The target is 7,8-dihydroneopterin aldolase from the Terrabacteria group.

Target sequence: MDRLTLSGMMFYARHGVHAEETALGQRFEVDVDMYADLSVAAAQDRLEDTIDYSAVYRVVQAAVTGERRYRLLEALAQAVAQRLLNDFALLEKVTVRVRKPHAPLNGIFNYVEAAVTRERSGPAAGRSSEAGSAGKASRFGEAGRAGRADRGV

Starting minibinder: MSRVRALLRRLNGIDRQRFEAIAKYLKKKGSNLSPIADQIFEAMARNFGVTLEELIELAREYAESQ

The two are predicted to dock like this:
């Protein structure tokens, strides 16, 4: 599968478990690796056939600098990943890396990072053990083996 | 022209927000800093290219001028 990366996005935000992190804020750095079939975009050379990285930036910015604050880096990274999967239908898998280069830690280091990888839910995401029941469309999968037969599942 | 103005001119928007937050924090807390605050200030001083003592001095000067 092909990959599009937007790397080194930087934001000021107040995530963290310490009151001082809330009071002072810090720089957060974000990378996203977006996995999709980009063959149509590559062949047609048209923006509408790809994942628009300007739109990706705005989604990430909104997730990181919005009103919601997260205590853990992995929770922030998961929130970013979920919004990207929700907002970009072409996106099949995403890895989000969130870094705190100035984390309050007694020691010398470059950063603390959490990385999460999330995949687009199949049609049976809301039901366990649906190996034989991938449903219709991206809307939550279909019911049973009947609902998605005509889509080649 | 103070050293504060010289610093602010070379900071980007994120770093300026961080410096202003430091100044506001020091004005509220005075000189009674927790170990967590010290750790954050040391990291920020390295990032700004100043010593911790210089960072605190500049931030207090900024806070007094506001």
């Amino acid at each position: 599968m092909d990959r599009l990366t937007l790397s080194g996005m930087m934001f000021y935000a107040r995530h963290g478990v310490h009151a001082e992190e809330t009071a002072l804020g810090q720089r957060f750095e974000v990378d996203v690796d977006m996995y999709a079939d980009l063959s149509v975009a590559a062949a047609q050379d048209r923006l509408e056939d790809t994942i628009d990285y300007s739109a990706v930036y705005r989604v990430v910015q909104a997730a990181v600098t919005g009103e919601r604050r997260y205590r853990l880096l992995e929770a922030l990274a998961q929130a970013v990943a979920q919004r990207l999967l929700n907002d970009f239908a072409l996106l099949e898998k995403v890895t989000v890396r969130v870094r705190k280069p100035h984390a309050p830690l007694n020691g010398i280091f470059n950063y603390v990072e959490a990385a999460v990888t999330r995949e687009r839910s199949g049609p049976a995401a809301g039901r366990s053990s649906e190996a034989g029941s991938a449903g219709k469309a991206s809307r939550f999968g279909e019911a049973g083996r009947a609902g998605r037969a005509d889509r080649g599942v | 022209m103070s050293r504060v103005r010289a610093l602010l001119r070379r900071l980007n928007g994120i770093d300026r927000q961080r410096f202003e937050a430091i100044a506001k924090y020091l004005k509220k807390k005075g000189s009674n800093l927790s170990p967590i605050a010290d750790q954050i200030f040391e990291a920020m001083a390295r990032n700004f290219g100043v010593t911790l003592e210089e960072l605190i001095e500049l931030a207090r000067e900024y806070a007094e001028s506001q």

All structures here are computer models, and the effects on binding are predicted from them rather than measured.

## Mutant 1

Problem: Binder Gln39 lies against target Pro104, Leu105 and Asn106, hydrogen-bonding to the Leu105 backbone. What does Gln39→Ile do?

Solution: Predicted binding is improved, and the mutation is kept. Ile39 meets the same residues without the hydrogen bond, suggesting that nonpolar packing suits this loop.

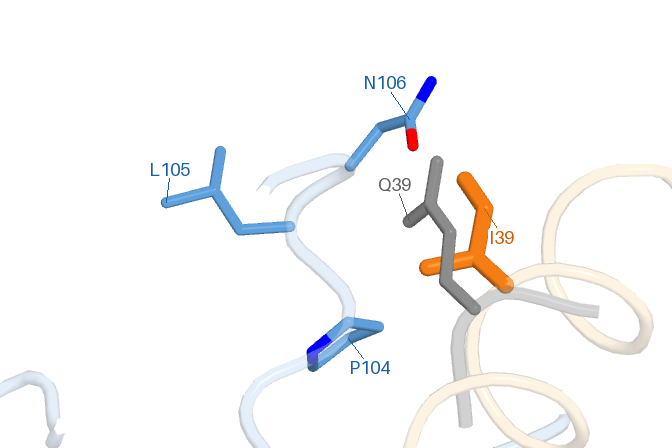
Gln39→Ile beside target Pro104, Leu105 and Asn106, with the old side chain gray, the new one orange and target residues blue. Each close-up shows one of several predicted models, with close polar atoms joined by dashes; the text follows the consensus of the predictions, so the two can differ.

## Mutant 2

Problem: Binder Tyr25 rests on target Ala23 and Leu24, Ala37 grazes target Glu20, and Asp15 has no stable partner. How does Asp15→Glu/Tyr25→His/Ala37→Pro compare with the best design so far?

Solution: Predicted binding is greatly reduced, so the mutant is dropped. No reliable bound arrangement emerges. Proline may disrupt helix 3, though the mutations' effects cannot be separated.

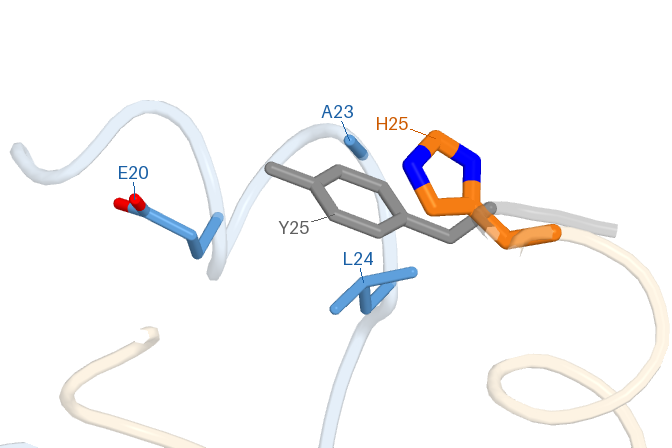
Tyr25→His near target Glu20, Ala23 and Leu24.

## Mutant 3

Problem: Binder Ala21 contacts target Leu24, while Ile22 and Arg46 only brush target Leu24 and Gly107, respectively. What follows from Ala21→Lys/Ile22→Asn/Arg46→Asp?

Solution: The mutant is discarded, its predicted binding sharply reduced. Its placement is uncertain, so contacts offer no explanation. Making two nonpolar positions polar might destabilize helix 2.

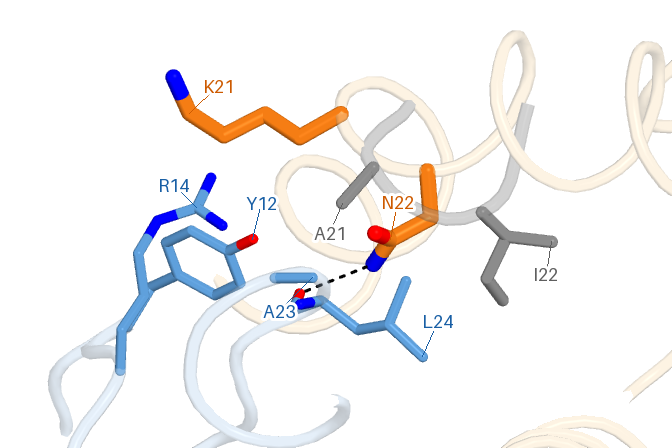
Ala21→Lys/Ile22→Asn near target Tyr12, Arg14, Ala23 and Leu24.

## Mutant 4

Problem: Binder Ile14 touches target Met10, Phe11, Tyr12 and Arg27. Binder Arg18 meets target Tyr12 and Gln26, sits near Arg27 and hydrogen-bonds to His102, which binder Asn47 also touches. What does Ile14→Ala/Arg18→Glu/Asn47→Ser do?

Solution: Predicted binding is improved, and all three are carried forward. Ala14 gives up target Met10, which binder Asn12 now reaches. Glu18 hydrogen-bonds to target His102 and the Arg27 backbone, and Ser47 also bonds to both residues. Relieving repulsion between the arginines plausibly helps, but no mutation is isolated.

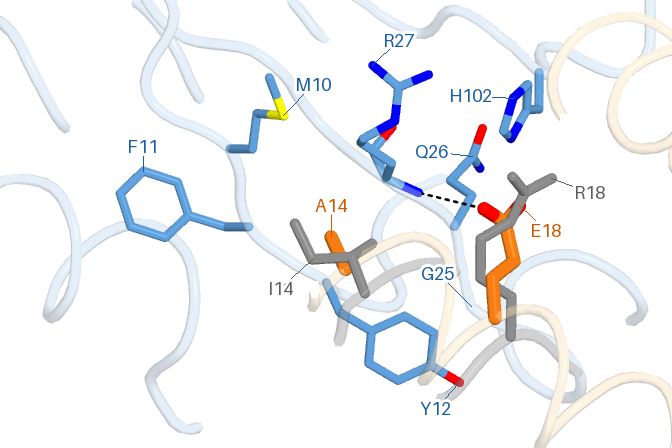
Ile14→Ala/Arg18→Glu near target Met10, Tyr12, Arg27 and His102.

## Mutant 5

Problem: Binder Tyr25 covers target Ala23 and Leu24, and Arg46 now hydrogen-bonds to the target's Gly107 backbone. How does Tyr25→Val/Arg46→Phe fare?

Solution: With predicted binding much reduced, neither is kept. Val25 reaches only target Leu24, and Phe46 merely skims target Phe109. Both lost coverage and the missing hydrogen bond may contribute.

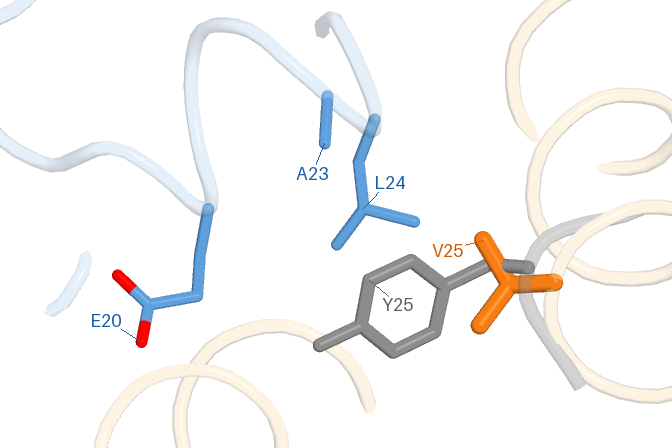
Tyr25→Val beside target Glu20, Ala23 and Leu24.

## Mutant 6

Problem: Binder Ile40 nestles among target Glu20, Leu24 and Pro104. What happens with Ile40→Thr?

Solution: Predicted binding is reduced, so isoleucine stays. Thr40 makes only glancing contact with target Leu24, His102 and Pro104, and is probably too small and polar for this largely hydrophobic patch.

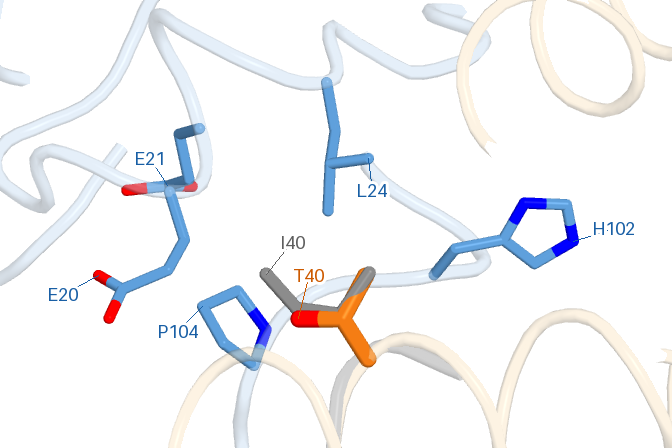
Ile40→Thr among target Glu20, Leu24, His102 and Pro104.

## Mutant 7

Problem: Binder Asn12 touches target Met10. Binder Glu18 contacts target Tyr12 and Gln26 and hydrogen-bonds to His102 and the Arg27 backbone. What does Asn12→Ser/Glu18→Lys do?

Solution: It leaves predicted binding greatly reduced and is rejected. Ser12 loses target Met10. Lys18 gives up both hydrogen bonds and bonds instead to the target's Gly25 backbone. A positive charge may be unwelcome near target Arg27.

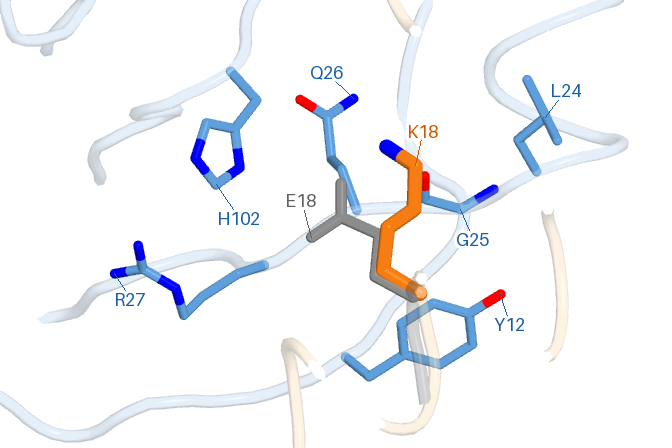
Glu18→Lys near target Tyr12, Gly25, Arg27 and His102.

## Mutant 8

Problem: Binder Met44 leans on target His102. What is the effect of Met44→Leu?

Solution: Predicted binding is strongly reduced, and leucine is not adopted. It still touches target His102, so the contacts do not explain the drop. Its branched shape might fit poorly.

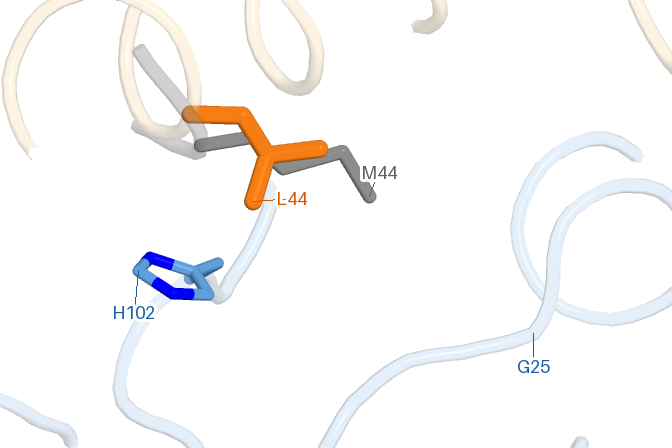
Met44→Leu beside target Gly25 and His102.

## Mutant 9

Problem: With binder Met44 still against target His102, what does Met44→Gln do?

Solution: Predicted binding is improved, making this the best design so far. Gln44 retains the contact. Elsewhere, binder Glu18 gains packing against target Arg27, and binder Ala14 loses target Phe11. Glutamine may combine methionine's reach with a polar tip suited to histidine.

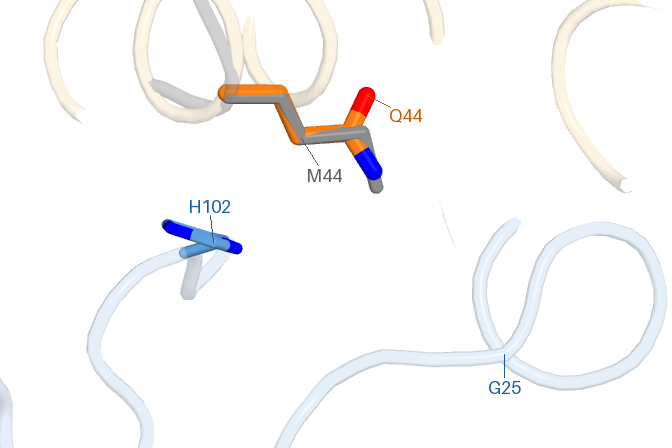
Met44→Gln beside target Gly25 and His102.

## Mutant 10

Problem: Binder Ile39 lies along target Pro104, Leu105 and Asn106, while Phe48 just reaches target His102. How does Ile39→Leu/Phe48→Tyr fare?

Solution: Both are kept, because predicted binding is improved. Their partners stay the same, while binder Ile36 gains target Pro104 and binder Glu18 loses packing against target His102. A subtly better fit along the loop is possible, but neither mutation can be credited alone.

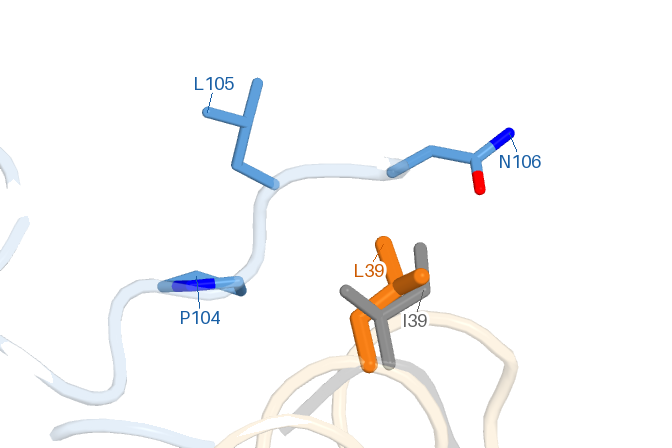
Ile39→Leu beside target Pro104, Leu105 and Asn106.

## Mutant 11

Problem: Binder Ser34 and Arg46 hydrogen-bond to target Glu20 and the Gly107 backbone, respectively, and Ala43 touches target His102. What comes of Ser34→Arg/Ala43→Phe/Arg46→Phe?

Solution: Predicted binding is severely reduced, and none is retained. The binder cannot be placed reliably, so crowding at position 43 and lost hydrogen bonds are only conjectures.

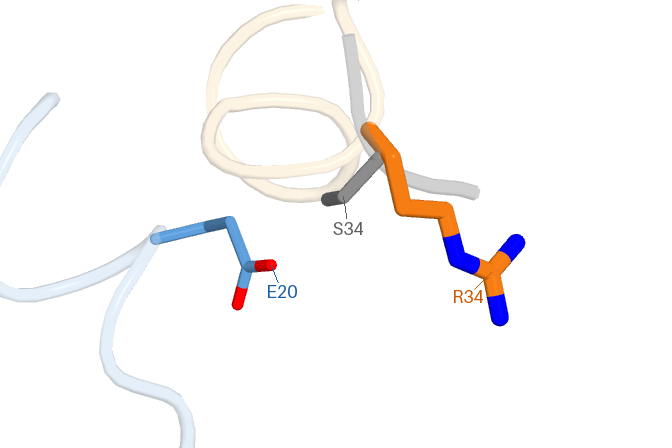
Ser34→Arg, overlaid on the earlier design's pose, near target Glu20.

## Mutant 12

Problem: Binder Asn12 meets target Met10; Ile40 contacts target Glu20, Glu21, Leu24 and Pro104; and Arg46 bonds to target Gly107. What does Asn12→Leu/Ile40→Val/Arg46→Tyr do?

Solution: Predicted binding is greatly reduced, so the mutant is set aside. Leu12 finds no lasting partner, Val40 keeps only target Leu24 and Pro104, and Tyr46 trades the hydrogen bond for contact with target Ile108. These losses probably add up.

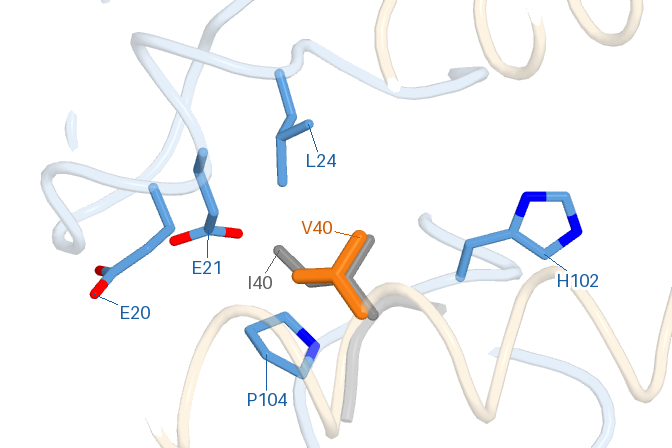
Ile40→Val among target Glu20, Glu21, Leu24 and Pro104.

## Mutant 13

Problem: Binder Glu18 touches target Tyr12 and Gln26 and hydrogen-bonds to Arg27 and His102. Binder Ala43 also abuts that histidine. What follows from Glu18→Met/Ala43→Ser?

Solution: The pair is dropped, with predicted binding much reduced. Met18 lacks glutamate's hydrogen bonds, and binder Ser47 loses its bond to target His102. Binder Ser43 and Gln44 form new bonds to that histidine, apparently without compensating.

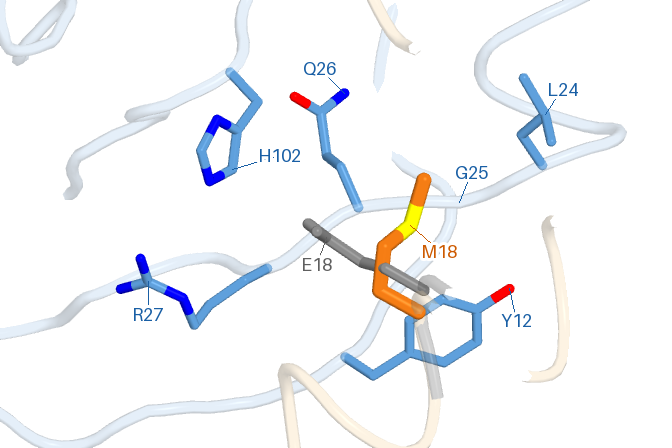
Glu18→Met near target Tyr12, Gln26, Arg27 and His102.

## Mutant 14

Problem: Binder Asn12 touches target Met10, and Ile40 sits against target Glu20, Glu21, Leu24 and Pro104. How does Asn12→Ser/Ile40→Ser compare?

Solution: Predicted binding is reduced, and the best design so far stands. Both serines only graze the target. As with threonine, a small polar residue probably underfills position 40, though Ser12 may share the blame.

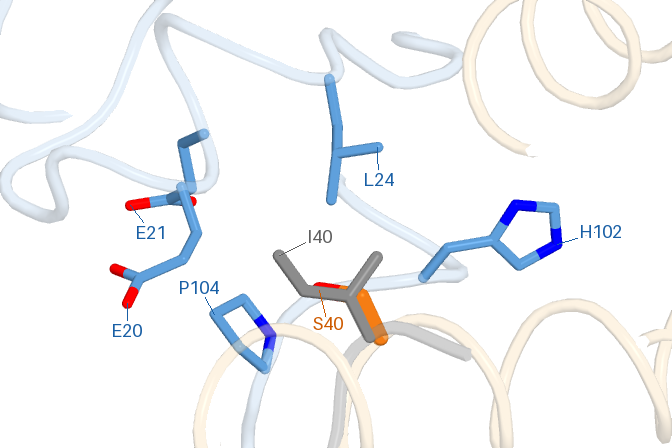
Ile40→Ser among target Glu20, Glu21, Leu24 and Pro104.

## Mutant 15

Problem: Binder Ala43 and Gln44 both contact target His102, whereas Ser2 has no consistent partner. What does Ser2→Glu/Ala43→Pro/Gln44→Tyr do?

Solution: Predicted binding is sharply reduced, and none is kept. Glu2 stays unengaged, Pro43 and Tyr44 touch target His102, and Tyr44 adds target Leu24. Binder Asn12 loses target Met10, while binder Ala14 and Asp15 lose packing against target Arg27, although Glu18 gains a salt bridge to it. Proline may distort helix 3, or bulky tyrosine may shift the binder.

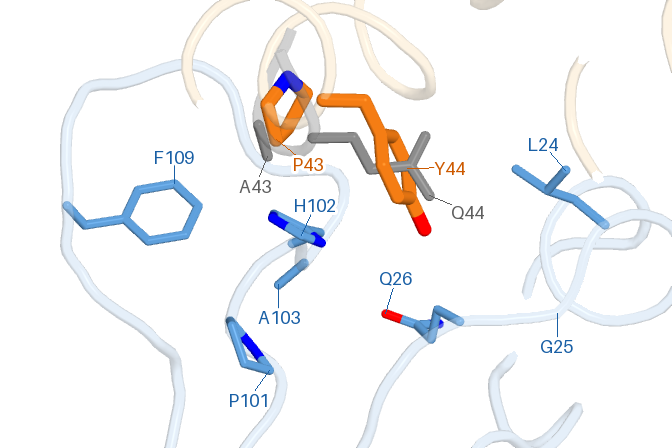
Ala43→Pro/Gln44→Tyr near target Leu24, Gln26, His102 and Phe109.

## Mutant 16

Problem: Binder Glu18 engages target Tyr12, Gln26, Arg27 and His102; Ile36 meets target His18, Glu20 and Pro104; and Ile40 contacts target Glu20, Glu21, Leu24 and Pro104. What happens with Glu18→Ser/Ile36→Asn/Ile40→Phe?

Solution: Predicted binding is greatly reduced, so the mutant is rejected. Ser18 keeps only target Tyr12, and Asn36 only target Glu20. Phe40 leaves target Glu20 and reaches Gln26 and His102, but any benefit seems outweighed.

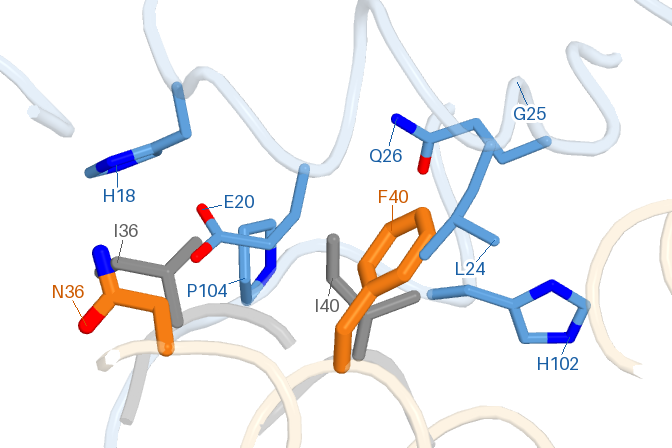
Ile36→Asn/Ile40→Phe near target His18, Glu20, Leu24, His102 and Pro104.

## What the target favors

Mutant 10 is the best overall, with predicted binding greatly improved over the start. It carries Ile14→Ala/Arg18→Glu/Gln39→Leu/Met44→Gln/Asn47→Ser/Phe48→Tyr.

Final sequence: MSRVRALLRRLNGADRQEFEAIAKYLKKKGSNLSPIADLIFEAQARSYGVTLEELIELAREYAESQ

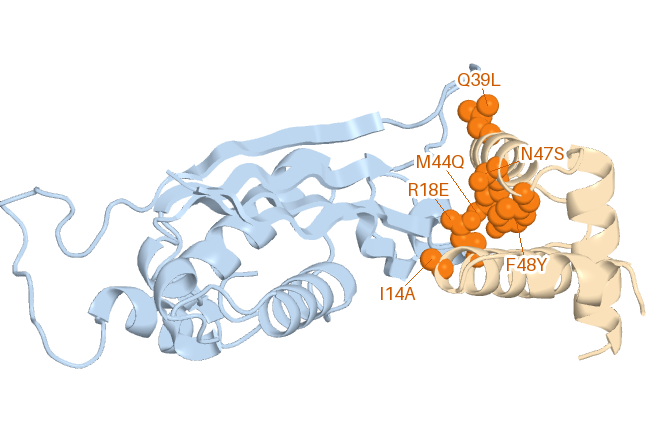
The final complex, with the target pale blue, the binder pale orange and side chains that differ from the start as orange spheres.

The predictions favor a polar network around target Arg27 and His102: binder Glu18 and Ser47 supply hydrogen bonds, Asp15 forms a salt bridge, and Gln44 and a small Ala43 lie against the histidine. Beside it they favor hydrophobic packing, with binder Ile36, Leu39 and Ile40 around target Pro104, and binder Ala21, Tyr25, Ile40 and Phe41 on target Leu24. Binder Ser34 and Arg46 add hydrogen bonds to target Glu20 and Gly107.

Single mutations argue against threonine at binder position 40 and leucine at 44. Less certainly, since these changes come in combinations, the predictions disfavor a positive charge or any loss of glutamate at 18, smaller residues at 25, replacement of Arg46, and proline in helix 3.